A glutamate flanked by histidines, in the HExxH motif typical of zinc peptidases, marks the site addressed here. The target is an ImmA/IrrE family metallo-endopeptidase from Oscillospiraceae, possibly one domain of it, and the binder is a 71-residue minibinder. All structures and outcomes below are computed, and none comes from an assay.

Target sequence: MIRYPNYRRATNAAYELLIHYASFSLATNVFAIAENFLGNCKLLTYGQASFLYGYTVGNLLEVSEFGFSIVNGDKRIILYNEAMPLGSIRFTIAHEIGHFILKHRDEHDSAVEKEANCFARNLLCPLPVACNLCANSVQSYVSLFNVTPKMATVAFERQEDDRDNISLQNWGLFSEMLEACMECFVDTDEYNSYLDSSILVS

Starting binder: SKPNVVIFPTGPLKPSAYRVLAELLSHLLPLWIQEIIEESDDAEDAEERIEELKEEFEEVIEALEELAEEQ

Here is the predicted structure of the unmutated complex.
Amino acid sequence: MIRYPNYRRATNAAYELLIHYASFSLATNVFAIAENFLGNCKLLTYGQASFLYGYTVGNLLEVSEFGFSIVNGDKRIILYNEAMPLGSIRFTIAHEIGHFILKHRDEHDSAVEKEANCFARNLLCPLPVACNLCANSVQSYVSLFNVTPKMATVAFERQEDDRDNISLQNWGLFSEMLEACMECFVDTDEYNSYLDSSILVS
Amino acid sequence: SKPNVVIFPTGPLKPSAYRVLAELLSHLLPLWIQEIIEESDDAEDAEERIEELKEEFEEVIEALEELAEEQ
């Protein structure tokens, strides 16, 4: 039996998070979202977890090359491999946030991973930003959103699907927020500095 | 909705991971209990939350240990 992923729900959950987070950034700051916005969320590198809990990084790598989360009710811990490239780290964290926001409770359901991937794609590569800034190539997605080429390729190729899944309300609200932010940052240097602060981790 | 402990790996889960996860949860549990104690204003409420957390963790730890033994 195959359950089809609810891509519309996953898509709009990402936009609702971006709209309500209220600390707009063109390159989504998944670290700040996890640590400061979600509440009862602890974000640790494999190295930090190794020192705090006495595990080896090798043992943590046996669980996942990228990362994993442990969720109990309203508490969660996200562990990630800091040796991965920043774009991969940001995707891993966004993916785990997706499981929380979408209230996934059954890790054996094949659709939950696809929904979390869809959530992460929309959180990291919001289409209204791409449209407003004329990002019309895979490389422009990499540069604009600070994501891996693999993620940029998926986001670019799924533009029509993502467009169809975004509710008219969320598209409108997010676009209005984006325009207001652009008006507040009339100085291009301030705008570029804001983007750079969202991309500080190596 | 019913609280439970759920683990979400990014990418495929290796069979050797079950034992590591059970050990990780065993060490994490007392740390989260300590956080409840430090954050709580109500000892009776804290005790109830701690018992729920213990039950959820122990259930998942046992399941992981069973999966590890099947290897």

The binder lays a short strand along the target's Ser69 and Val71, follows it with a loop reaching the motif's Glu96, and rests its first helix against the target's Tyr55, Phe68 and Ile70. Each round edits the template, the best design so far, and is compared with it.

## Round 1: positions 10, 12 and 24

With Thr10 to Tyr, Pro12 to Leu and Leu24 to Trp, predicted engagement of the target wanes. Loop residue Thr10 originally hydrogen-bonds to the target's Glu96, Pro12 grazes its Val63, and helical Leu24 lies against its Tyr55 and Phe68. Larger side chains may crowd these sites, but the variant cannot be placed reliably.

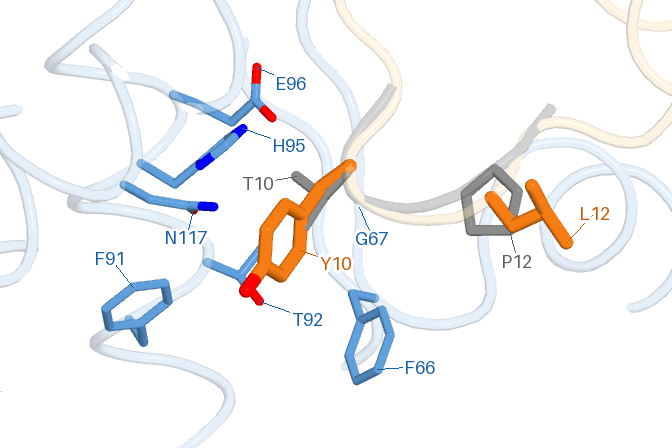
Thr10 to Tyr and Pro12 to Leu near the target's Phe66, His95 and Glu96, with old side chains gray, new ones orange and target residues blue. Here and below, any dashes link polar atoms that lie close in one sampled model; the text counts only contacts that most of the models share.

## Round 2: positions 5, 13 and 28

Val5 to Leu, Leu13 to Phe and Leu28 to Lys make the binder a much weaker partner in the prediction. The two loop residues originally meet the target's Asn72 and, lightly, Val63, while helical Leu28 sits among its Tyr53, Ile70 and Ile77. No dependable pose emerges, though a charge in that nonpolar patch is a plausible liability.

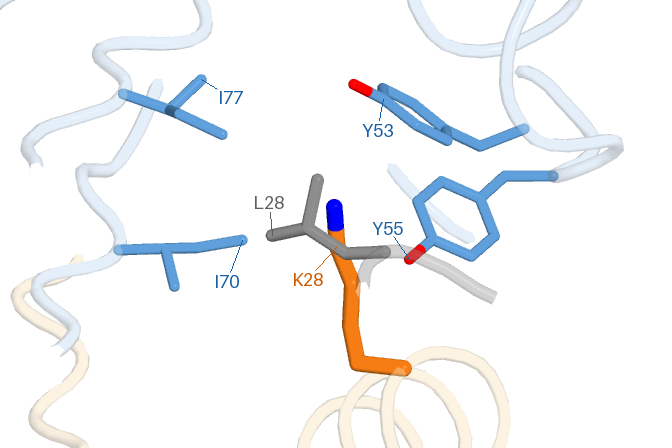
Leu28 to Lys beside the target's Tyr53, Ile70 and Ile77.

## Round 3: positions 3, 23 and 35

The variant with Pro3 to Glu, Glu23 to Arg and Glu35 to Arg shows poorer predicted binding. In the template, Pro3 skims the target's Arg105, the backbone of Glu23 bonds to its Tyr55, and Glu35 forms salt bridges with its Lys42 and Lys75. Arginine could turn that last attraction into repulsion, although the new arrangement is uncertain.

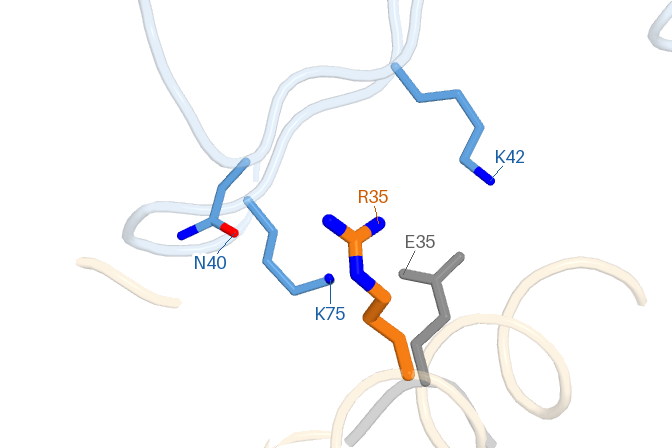
Glu35 to Arg near the target's Lys42 and Lys75, with the variant laid onto the template's pose.

## Round 4: positions 5 and 25

Val5 to Ser and Leu25 to Ile probably impair binding, by the computation. Val5 rests against the target's Asn72, and helical Leu25 against its Ile70. Serine offers less nonpolar surface and isoleucine suits helices less well, but without a trustworthy pose neither explanation can be checked.

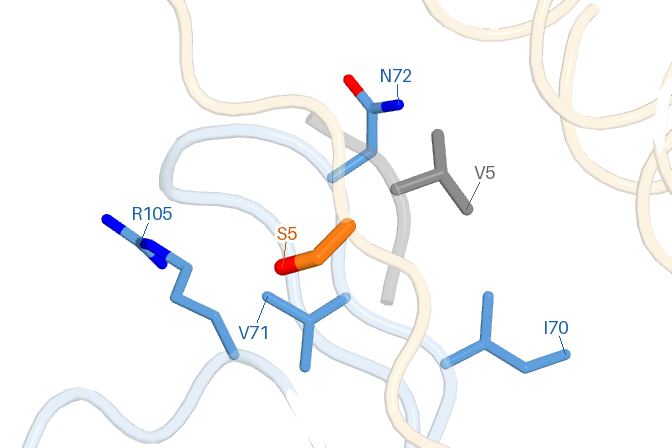
Val5 to Ser near the target's Val71 and Asn72.

## Round 5: positions 4, 27 and 63

With Asn4 to Pro, His27 to Arg and Ala63 to Lys, predicted engagement intensifies greatly, and this variant becomes the template. Pro4 keeps the backbone hydrogen bond to the target's Asn72 but gives up a bond to its Arg105. Arg27 still lies against the target's Tyr55, trading a hydrogen bond with it for one to the Gly54 backbone.

The binder's Lys63, in the second helix, makes no lasting contact, while its Leu24 gains the target's Leu60. Proline may stiffen the approach to the strand, and arginine offers reach, but the credit cannot be divided.

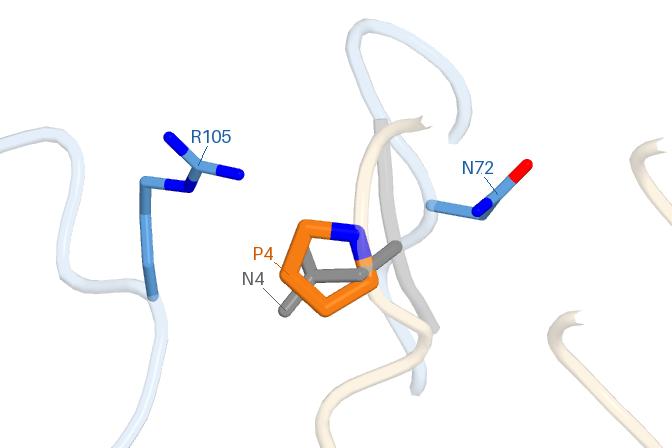
Asn4 to Pro beside the target's Asn72 and Arg105.

## Round 6: positions 13 and 53

Leu13 to Asn and Leu53 to Asp are expected to make the design bind far worse. Leu13 now leans on the target's Val63, while Leu53, in the second helix, only brushes its Asn72. The variant has no convincing placement, and the polar replacements might cost either interface contact or the binder's own stability.

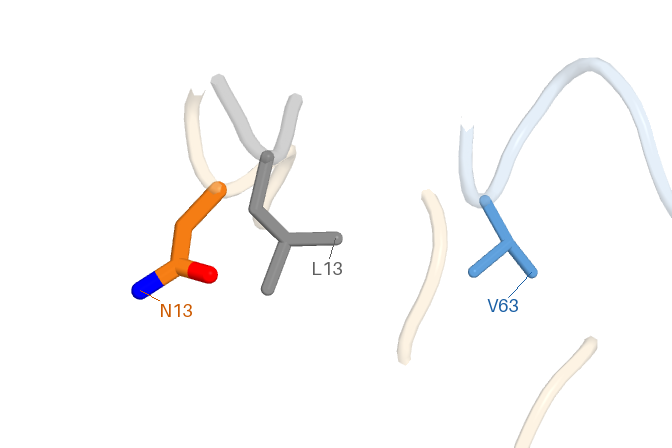
Leu13 to Asn beside the target's Val63.

## Round 7: positions 12 and 25

The variant with Pro12 to Gly and Leu25 to Met shows much poorer computed binding. Pro12 scarcely meets the target's Val63, whereas Leu25 sits against its Ile70. Both replacements are more flexible and might loosen the fit, but the new contacts remain unresolved.

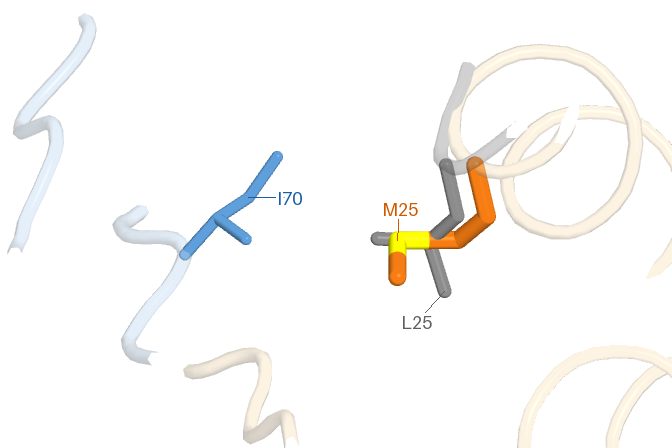
Leu25 to Met beside the target's Ile70.

## Round 8: positions 4 and 8

Pro4 to Gln and Phe8 to Gln are predicted to impair binding severely. Gln4 loses the backbone bond to the target's Asn72. In the strand, Gln8 stays paired with the target's Ser69, still meets His99 and bonds to the His104 backbone, but gives up the ring's nonpolar contact with Val71 and His104. The new hydrogen bond apparently cannot offset these losses.

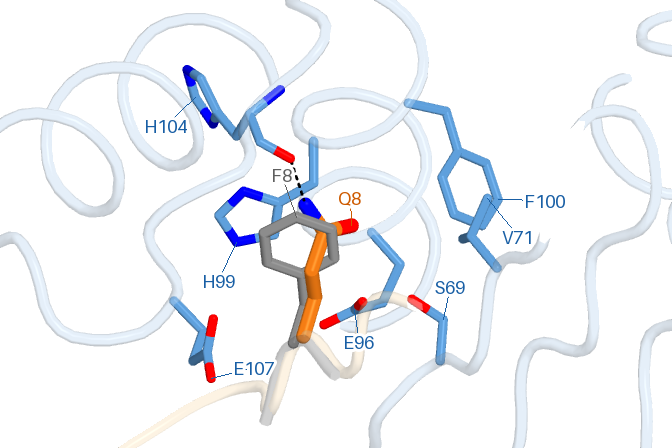
Phe8 to Gln among the target's Val71, His99 and His104.

## Round 9: positions 6 and 32

With Val6 to Leu and Trp32 to Glu, modelled engagement wanes sharply. Leu6 preserves strand pairing with the target's Val71 and contact with its Arg105. Helical Trp32 covers the target's Ile70, Asn72, Lys75 and Ile77, whereas glutamate offers just a hydrogen bond to Asn72 and a salt bridge to Lys75. The binder's Pro4, Val5 and Leu25 also lose contacts, suggesting that the large ring helps seat this region.

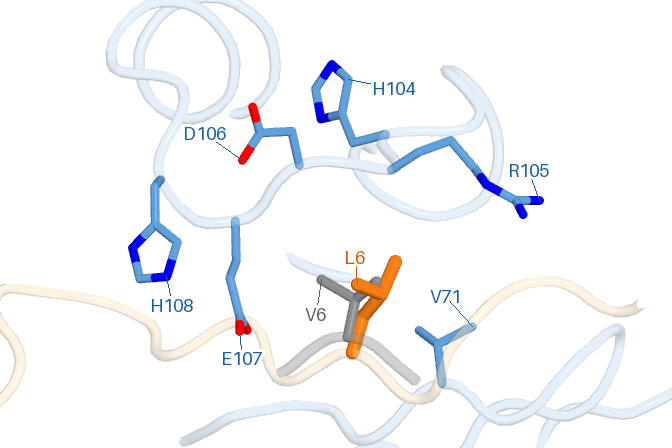
Val6 to Leu near the target's Val71 and Arg105.

## Round 10: positions 4 and 56

Pro4 to Glu and Glu56 to Val make the design bind much worse in the model. Position 56, in the second helix, only grazes the target's Asn72 before and after. Glu4, like Gln4 earlier, loses the backbone bond to that asparagine, which supports the inference that proline holds this loop in a useful shape.

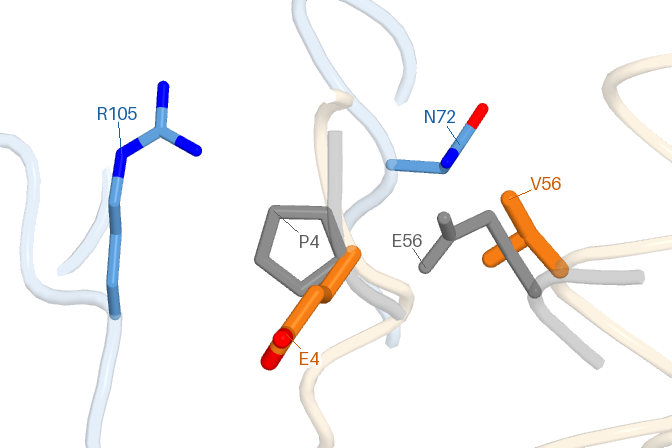
Pro4 to Glu and Glu56 to Val near the target's Asn72 and Arg105.

## Round 11: positions 17 and 53

The variant with Ala17 to Arg and Leu53 to Tyr shows far poorer predicted binding. Both helical residues originally make only glancing contact, Ala17 with the target's Glu62 and Val63, and Leu53 with its Asn72. Added bulk may not fit, but the pose is too uncertain to tell.

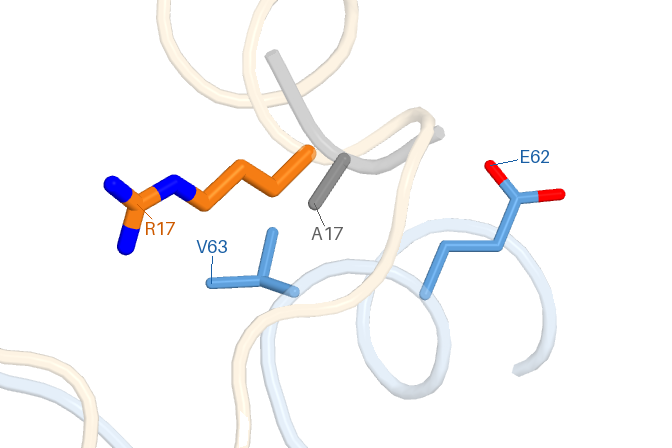
Ala17 to Arg beside the target's Glu62 and Val63.

## Round 12: positions 24 and 35

Leu24 to Gln and Glu35 to Asp probably impair binding greatly, as modelled. Leu24 nestles among the target's Tyr55, Leu60 and Phe68, a poor setting for an amide. Aspartate keeps the charge but may fall short of the target's Lys42 and Lys75. Neither idea can be confirmed, since no reliable complex results.

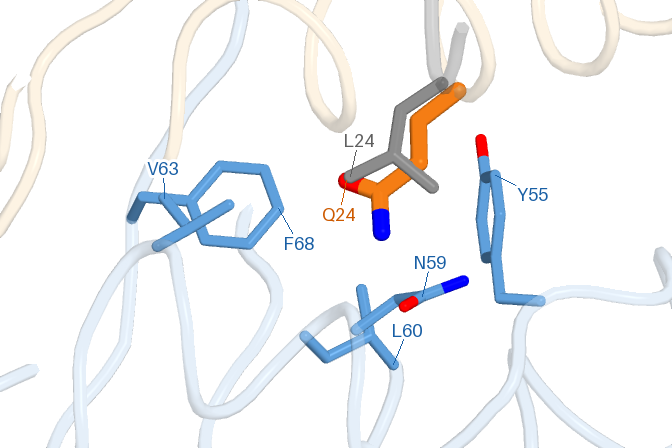
Leu24 to Gln among the target's Tyr55, Leu60 and Phe68.

## Round 13: positions 5, 10 and 28

With Val5 to Ile, Thr10 to Val and Leu28 to Ile, computed engagement wanes. Ile5 still meets the target's Asn72. Val10 retains backbone bonds to the target's Ser64 and Gly67 but lacks a hydroxyl for Glu96. Ile28 shifts from the target's Ile70 to Tyr53 and Ile77, and Leu24 loses the target's Leu60, so the helix may sit less well.

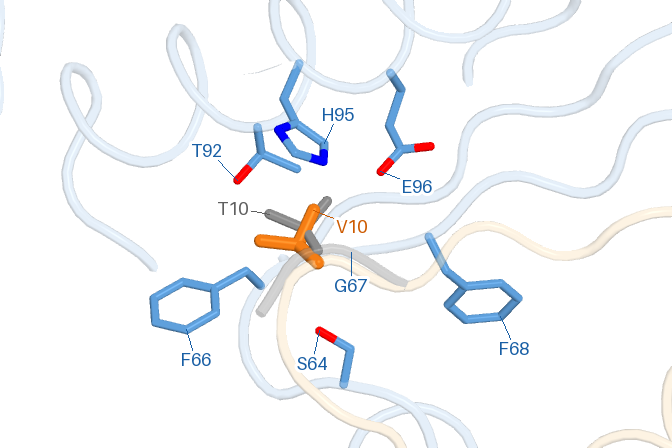
Thr10 to Val near the target's Gly67, Thr92 and Glu96.

## Round 14: positions 3 and 6

Pro3 to Lys and Val6 to Tyr are predicted to make the design bind better, and both pass into the template. Lys3 repeats proline's contacts with the target's Asn72 and Gly73. Tyr6 keeps the strand pairing and lies across the target's Glu107 as well as Arg105. The binder's Ile7 gains a backbone bond to Glu107, and its Arg49 a bond to Asn72. The broader ring plausibly helps, though it is not tested alone.

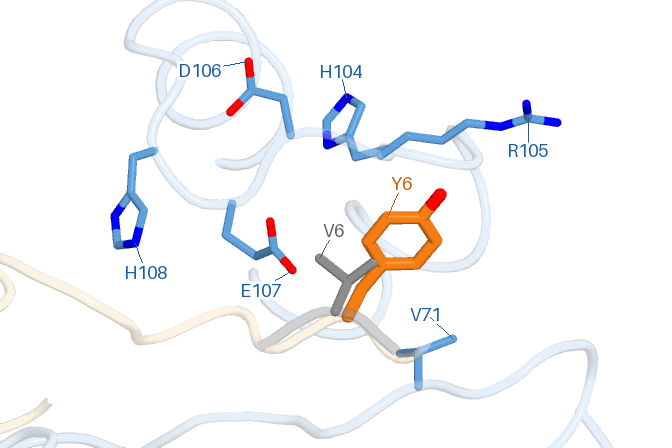
Val6 to Tyr beside the target's Arg105 and Glu107.

## Round 15: positions 10 and 31

The variant with Thr10 to Val and Leu31 to Asp shows essentially unchanged predicted binding, so the template stays. Val10 again forfeits the bond to the target's Glu96. Helical Asp31 keeps leucine's contact with the target's Tyr53, adding a hydrogen bond to it and a salt bridge to Lys42. Either the gains offset the loss, or the Glu96 bond matters little.

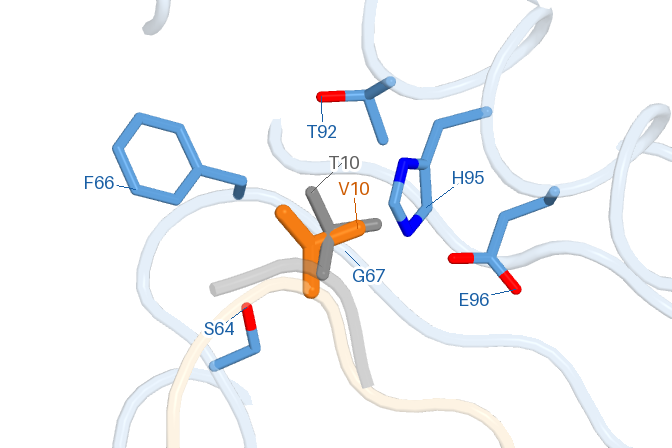
Thr10 to Val near the target's Phe66, Gly67 and Glu96.

## Round 16: positions 20 and 23

Val20 to Ala and Glu23 to Gly are expected to impair binding substantially. Ala20 keeps the target's Asn59 and gains a backbone bond to Tyr55, but loses Glu62. Position 23 has little contact either way, although glycine may destabilize the helix. The binder's strand also loses hold of the target's Glu107.

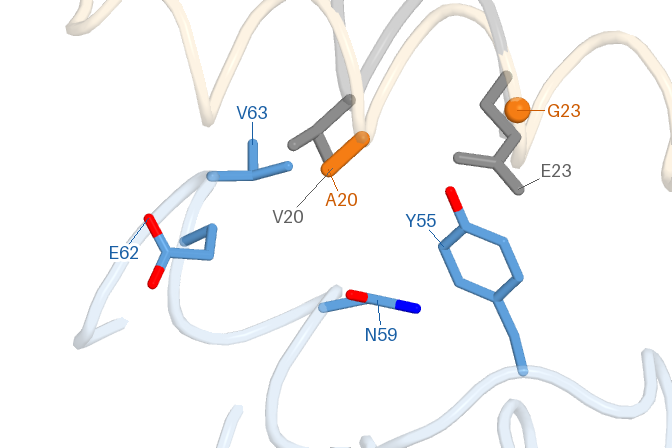
Val20 to Ala and Glu23 to Gly near the target's Tyr55, Asn59 and Glu62.

## What the target asks of a binder

The best design comes from round 14 and carries Pro3 to Lys, Asn4 to Pro, Val6 to Tyr, His27 to Arg and Ala63 to Lys. Its modelled interface is well defined, and it is predicted to bind far better than the starting design.

Final binder: SKKPVYIFPTGPLKPSAYRVLAELLSRLLPLWIQEIIEESDDAEDAEERIEELKEEFEEVIEKLEELAEEQ

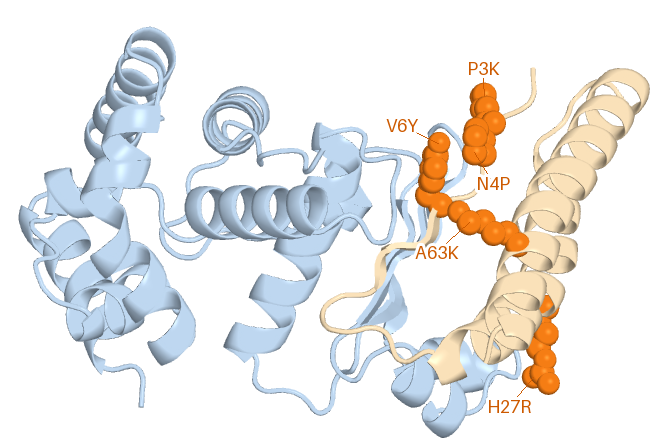
The final complex, with the target pale blue, the binder pale orange and side chains that differ from the start as orange spheres.

The predictions favor a strand paired with the target's Ser69 and Val71, preceded by proline at binder position 4 and bearing aromatic rings at 6 and 8. Position 10 suits a small branched residue whose backbone bonds to the target's Ser64 and Gly67, and its hydroxyl may be dispensable.

Along the first helix, they favor valine at 20, leucines at 24, 25 and 28, and tryptophan at 32 to cover the target's largely nonpolar face. Charge fits at the margins, with Arg27 beside the target's Tyr55, Glu35 facing its lysines, and possibly aspartate at 31.

Changes to avoid include polar replacements at 8, 24, 28 or 32, a reversed charge at 35, glycine in the helix, and extra bulk at 10 or 17. Because every edit is tested alongside others, these preferences remain inferences from combinations.